Researcher: An arginine sits between an asparagine and a proline in one loop of this site on human VPS13D, an intermembrane lipid transfer protein. The binder is a nanobody, numbered sequentially along its chain.

The target sequence is: LKIFISAPYWLINKTGLPLIFRQDNAKTDAAGQFEEHELARSLSPLLFCYADKEQPNLCTMRIGRGIHPEGMPGWCQGFSLDGGSGVRALKVIQQGNRPGLIYNIGIDVKKGRGRYIDTCMVIFAPRYLLDNKSSHKLAFAQREFARGQGTANPEGYISTLPGSSVVFHWPRNDYDQLLCVRLMDVPNCIWSGGFEVNKNNSFHINMRDTLGKCFFLRVEITLRGATYRISFSDTDQLPPPFRIDNFSKVPVVFTQHGVAEPRLRTEVKPMTSLDYAWDEPTL

The starting nanobody is: EVQLVESGGGLVQPGGSLRLSCAASGFTFSSYWMSWVRQAPGKGLEWVANIKQDGSEKYYVDSVKGRFTISRDNAKKSLYLQMNSLRAEDTAVYYCAREKVKYSPWGFSYEYDHRGQGTLVTVSS

Co-folded model of the target and the binder:
Amino acid sequence: LKIFISAPYWLINKTGLPLIFRQDNAKTDAAGQFEEHELARSLSPLLFCYADKEQPNLCTMRIGRGIHPEGMPGWCQGFSLDGGSGVRALKVIQQGNRPGLIYNIGIDVKKGRGRYIDTCMVIFAPRYLLDNKSSHKLAFAQREFARGQGTANPEGYISTLPGSSVVFHWPRNDYDQLLCVRLMDVPNCIWSGGFEVNKNNSFHINMRDTLGKCFFLRVEITLRGATYRISFSDTDQLPPPFRIDNFSKVPVVFTQHGVAEPRLRTEVKPMTSLDYAWDEPTL
Amino acid sequence: EVQLVESGGGLVQPGGSLRLSCAASGFTFSSYWMSWVRQAPGKGLEWVANIKQDGSEKYYVDSVKGRFTISRDNAKKSLYLQMNSLRAEDTAVYYCAREKVKYSPWGFSYEYDHRGQGTLVTVSS
């Protein structure tokens, strides 16, 4: 009898959520998982192997049932434990046929070295972290839910205090995955235009109050292991990319091409200058 | 003050139709998902349908799919439920409810933060 064991995988749950794993299309959960794991937010590694020879070498996972007792967690699309960075959406269907809850889980695979060459460490973490390094209290929402002025829509956002961070999950995977931000400590601050967060990038984001005054944040997006860290900071040391100088005796009004919203017009008074960044970064 | 006032209920025979209406006031109606929920005699609340702020997405509990249609008119601040092919089990008090989405580190959830007083629908021979 010859026994061939696939390279062992250590599944490391750093999501803060209970996770249950199995080989994709298998009938049973991976060994070493028990009823208490349906609620446990354990950081202990799970040893995993592909035991079913009739199924592809793909893993799947779901949210543990304990955090949504009346919810029905679904298994995600299968993924390779031998791949690099990835992401999966874990869904929990709640009562009725309405859109369910979604958790965006990042996957980072680290292969062993030296005498551990046959071992893979697979780290699961929240895919997005909003890191508020600014002096402002910030609110964040997916663009489809970023409606109204700061006081007109009191729900549908997540917020952070200065110096704090928060995990973010897209409420909907079938909407554009564009994030909006606004300053919560500026009266009548309106949501920014939507911007992408699923790639490394650096840029300034423009927000306005109802009087059209522009406010800026520096945005830095970096993939750290399984997680995009999306950092927001003040612009004191890194001003916006454009400066508009009006050397005339009359006010000058300009808009970003393709932006029709009247409140997003910018007036530059005679003999003055102002800083600017695009109102709609994706245009 | 948030107000939701349902109307259009009544007695109808099986297979019949009714159209329920909900008049909303005291809030920006177009900023909220809206729902119909119902409560049969002696039972708890059951979600029936909901509709996105602009009306572009609609969801139904399985038992009413193909028979009920939710709609809204944001200019009139009104929510509607067209109920066709009614069955005895549809007998209930129907409530118009405002949905609230709450984000959290673990995702988001749907809550009802306001509902009306309801309108009775009785389906019997």

Modeller: Every structure and binding effect we discuss is computed rather than measured.

Researcher: If we introduce K100T, V101I and S109T in CDR3, should we expect the binder to improve?

Modeller: No, expect no meaningful change. Neither the start nor this mutant can be placed reliably on the target, so there are no contacts to compare. The start remains the baseline.

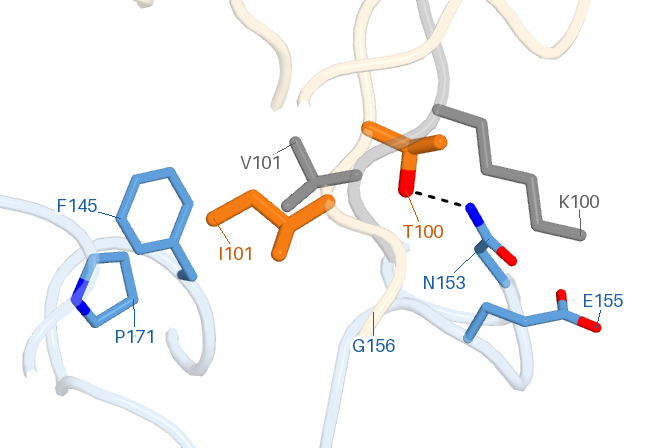
Binder V101I and K100T are shown with target F145, E155 and G156, with old side chains gray, new ones orange and target residues blue. Throughout, dashed lines are the polar contacts of just the one model drawn; a bond that most other predictions lack is treated as absent in the text.

Researcher: Would N50T in CDR2, with K100T and V101F, disrupt binding?

Modeller: No, it enhances predicted binding and becomes the baseline. A defined pose appears, with binder F101 against target F145, while binder T50 and T100 only graze target R98 and E155, respectively. Pairing aromatic rings plausibly helps, though no substitution is isolated here.

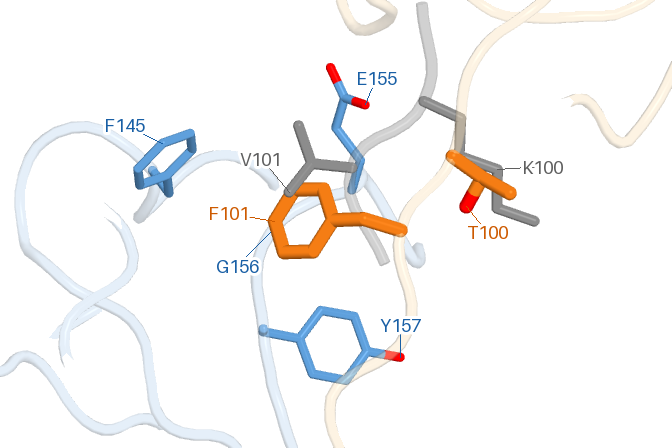
Binder V101F and K100T are shown with target F145, E155, G156 and Y157.

Researcher: Does T50N with F101I disrupt association with the target?

Modeller: Yes, predicted association is disrupted, so the baseline stays. The pose becomes uncertain again. Losing the ring against target F145, restoring the binder's asparagine, or both could be responsible. Binder T100 alone does not hold the pose.

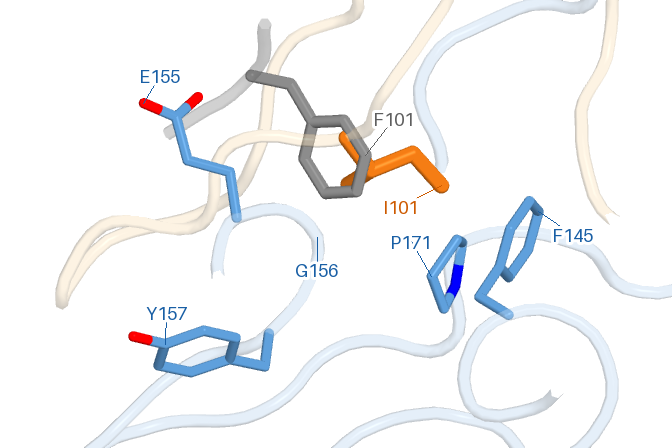
Binder F101I is shown with target F145, G156 and P171.

Researcher: If we introduce Y32H and W33Y in CDR1, should we expect improvement?

Modeller: No, expect much the same binding. Binder position 32 trades a glancing contact with target E155 for packing and hydrogen bonding with N153. Binder position 33 leaves target P99 to rest on F145 and hydrogen bond to Y175. CDR2 gains packing too, but contacts with target Q95, G96 and N97 disappear. The gains and losses may cancel, and neither substitution is kept.

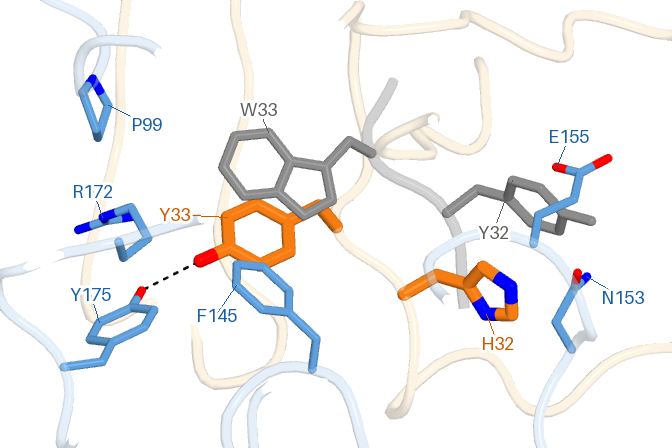
Binder W33Y and Y32H are shown with target P99, F145, N153 and Y175.

Researcher: Would F101L alone disrupt binding?

Modeller: No, predicted binding looks undisturbed, and the baseline stands. The leucine keeps target F145, adds G156 and P171, and forms a backbone hydrogen bond with G156, so a ring seems unnecessary here. CDR1 gains hydrogen bonds, but packing on target Q95 through N97 is again lost, perhaps offsetting them.

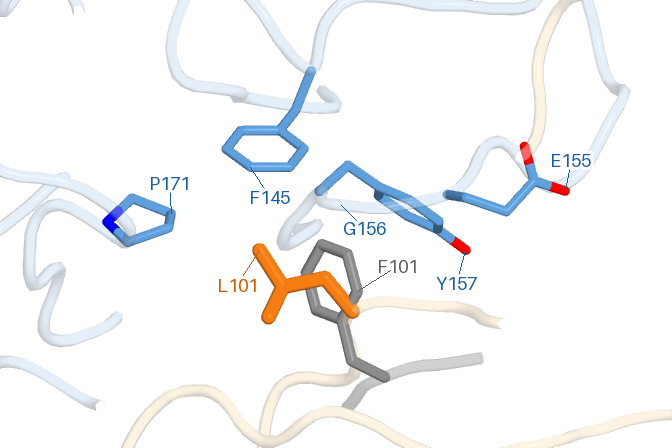
Binder F101L is shown with target F145, G156 and P171.

Researcher: Does F101L combined with F108Y, also in CDR3, disrupt association?

Modeller: No, modelled association is about unchanged, although the pose differs. Binder position 101 moves from target F145 to L17. Binder position 108 leaves target P171 for L17, Y103 and V167, hydrogen bonding to the backbones of T15 and V167. This alternative arrangement is not carried forward.

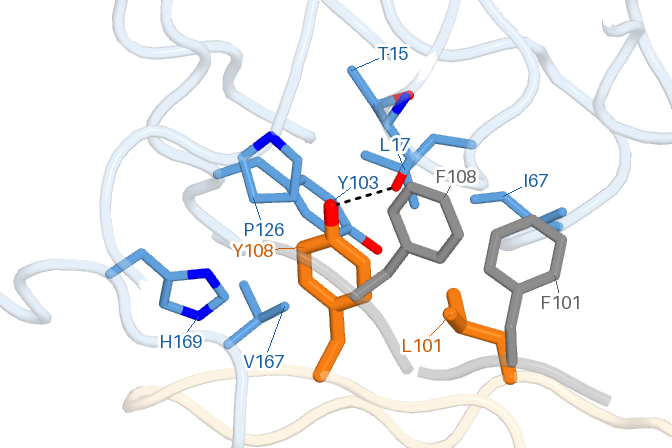
Binder F108Y and F101L are shown with target T15, L17, Y103 and V167, with the old binder laid onto the new pose.

Researcher: Should we expect S109T and E111K in CDR3 to improve the binder?

Modeller: Yes, improvement is expected, and this becomes the baseline. Binder position 109 merely brushes target L101 before and H68 after, while position 111 has no lasting contact either way. These contacts don't explain the gain, though a new hydrogen bond from binder Y112 to the target's loop arginine, R98, suggests an indirect effect.

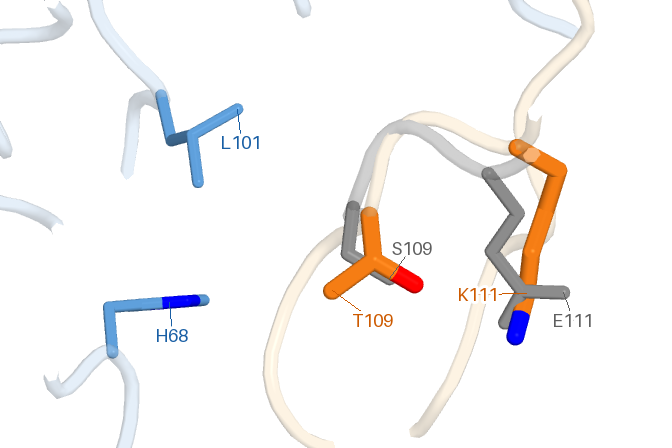
Binder S109T and E111K are shown with target H68 and L101.

Researcher: Would Y32H, Q53Y and F108Y together disrupt binding?

Modeller: No, computed binding looks undisturbed. In CDR2, binder Y53 lies against target R147, which glutamine only skims, and hydrogen bonds to E144. Binder Y108 keeps the packing on target L101 and P171 and adds a hydrogen bond to the P171 backbone. Binder position 32 is disengaged in both designs. The new bonds may only repay the cost of taking polar groups out of water, and the baseline stays.

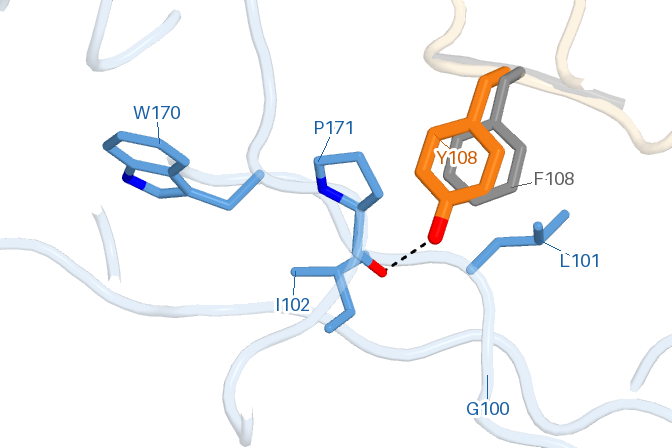
Binder F108Y is shown with target L101, W170 and P171.

Researcher: Does the combination of Y32H, F101Y and K111E disrupt association?

Modeller: No, predicted association is essentially unaffected, so none is kept. Binder H32 picks up target P154, and binder position 101 shifts from target G156, its partner in this baseline, to F145. Binder position 111 remains free. Tyrosine seems to be another tolerable way to cover this patch.

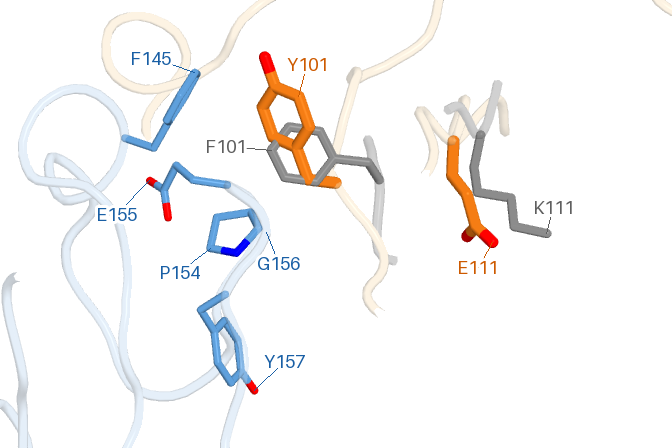
Binder F101Y and K111E are shown with target F145, P154 and G156.

Researcher: If we introduce Y32H, Y110W and K111E, should we expect improvement?

Modeller: No, expect a decline, leaving the baseline in place. In CDR3, binder Y110 nestles against target Q94, R98 and L101 and hydrogen bonds to the P99 backbone. Tryptophan only rests on P99, and binder H32 just grazes target A152. Because the other substitutions are tolerated in the previous mutant, the likeliest cause is exchanging tyrosine for a bulkier ring without a hydroxyl.

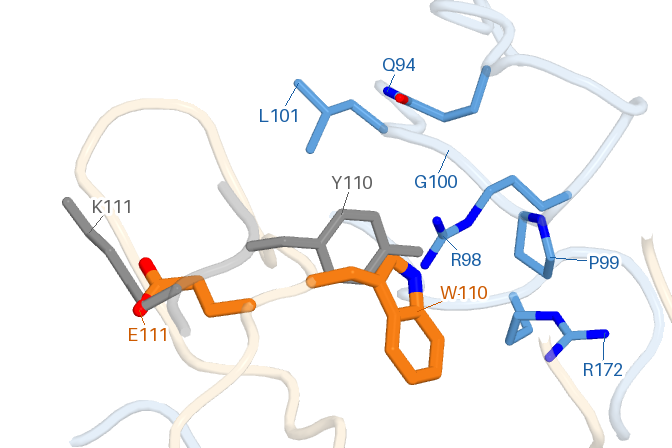
Binder Y110W and K111E are shown with target Q94, R98, P99 and L101.

Researcher: Would Y103W and W106F in the binder's CDR3 disrupt binding?

Modeller: Yes, predicted binding is disrupted, and the pair is dropped. Binder position 103 keeps target I158 but exchanges G156 and Y157 for H169. Binder position 106 moves from target L17 to L39 and loses its backbone hydrogen bond to target Y103. Binder F108 also loses target P171. The loop may sit less well, but either substitution could be the cause.

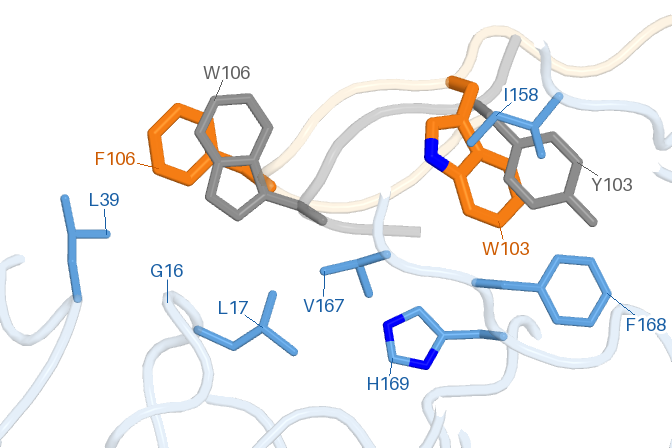
Binder Y103W and W106F are shown with target L17, L39, I158 and H169.

Researcher: Does Y32H with F101L disrupt association?

Modeller: No, modelled association is promoted, giving a new baseline. Binder H32 meets target P154, where tyrosine has no stable partner. Binder L101 extends the packing from target G156 to F145 and P171, and binder K52 gains target E144. The branched leucine may fit this hydrophobic patch well, but it is neutral alone on an earlier baseline, so any benefit seems to depend on context.

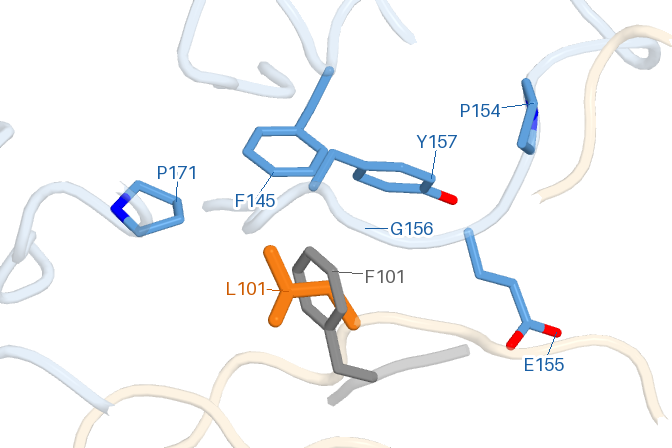
Binder F101L is shown with target F145, P154, G156 and P171.

Researcher: Should we expect H32Y and K111E to improve the binder?

Modeller: No, expect a probable decline, so the baseline holds. Binder position 32 lets go of target P154, and binder position 111 still has no steady partner. Despite gains elsewhere, binder K52 loses its packing on target E144, and binder Y112 its bond to target R98. The smaller histidine may fit better, though its effect is not separated from the charge reversal.

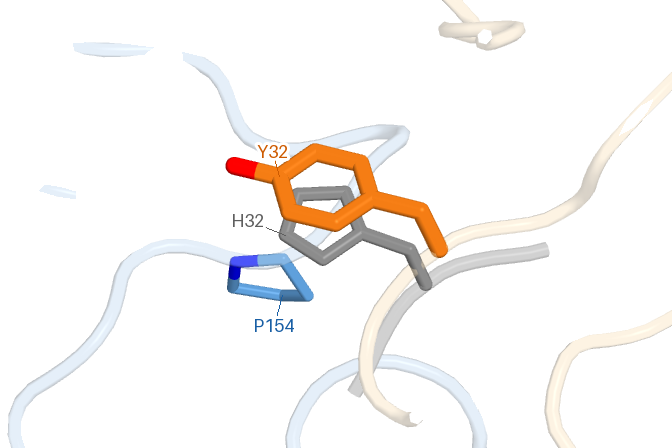
Binder H32Y is shown with target P154.

Researcher: Would Q53Y, Y103W, W106H and K111E together disrupt binding?

Modeller: No, they enhance predicted binding and are all kept. Binder Y53 turns faint contacts into packing on target R147 and hydrogen bonds with E144's side chain and backbone. Binder W103 keeps target I158 and trades Y157 and F168 for V166 and V167, a nonpolar surface suited to its broad ring. Binder H106 gives up target L17 and P18 but retains I67 and the backbone bond to target Y103. Binder position 111 stays free, while binder Y110 gains a hydrogen bond to the target P99 backbone. Y103W also occurs in a mutant that declines, so its companions may matter, and the credit belongs to the set.

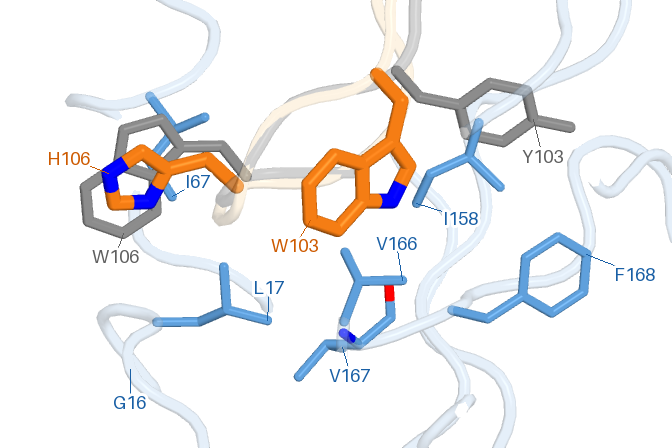
Binder Y103W and W106H are shown with target I67, I158, V166 and V167.

Researcher: Which design is best overall?

Modeller: This last mutant, carrying Y32H, N50T, Q53Y, K100T, V101L, Y103W, W106H and S109T. It is predicted to be far better than the start, with moderate confidence in its interface.

Its sequence is: EVQLVESGGGLVQPGGSLRLSCAASGFTFSSHWMSWVRQAPGKGLEWVATIKYDGSEKYYVDSVKGRFTISRDNAKKSLYLQMNSLRAEDTAVYYCARETLKWSPHGFTYEYDHRGQGTLVTVSS

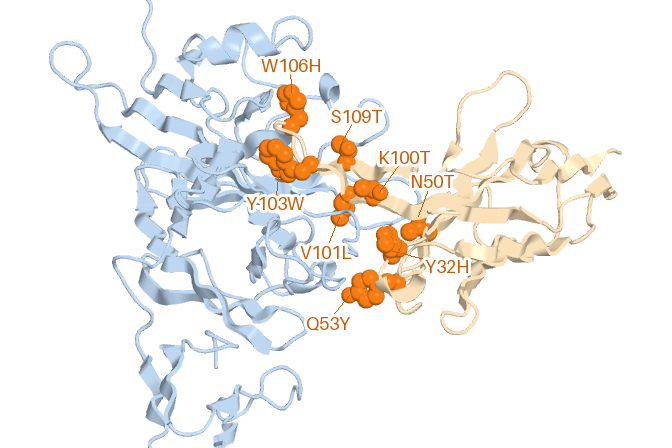
The final complex is shown with the target pale blue, the binder pale orange and side chains that differ from the start as orange spheres.

Researcher: What does this target want from a binder?

Modeller: The predictions favor a hydrophobic CDR3 face: binder L101 on target F145 and G156, binder W103 on target I158, V166 and V167, and binder F108 on target F168 and P171. Histidine at binder positions 32 and 106 is favored in combination with other substitutions.

Target R98 is surrounded by binder aromatics W47, Y59 and Y110, with a salt bridge from binder E99 and a hydrogen bond from Y112. CDR2 supplies complementary polar groups, with binder K52 and Y53 meeting target E144, and binder E57 meeting target R172 and Y175. Several of these positions are never varied, so their importance is inferred from contacts.

The predictions argue against tryptophan at binder position 110 and the pairs T50N with F101I and Y103W with W106F. They also caution against counting on extra hydrogen bonds, which often leave expected binding unchanged.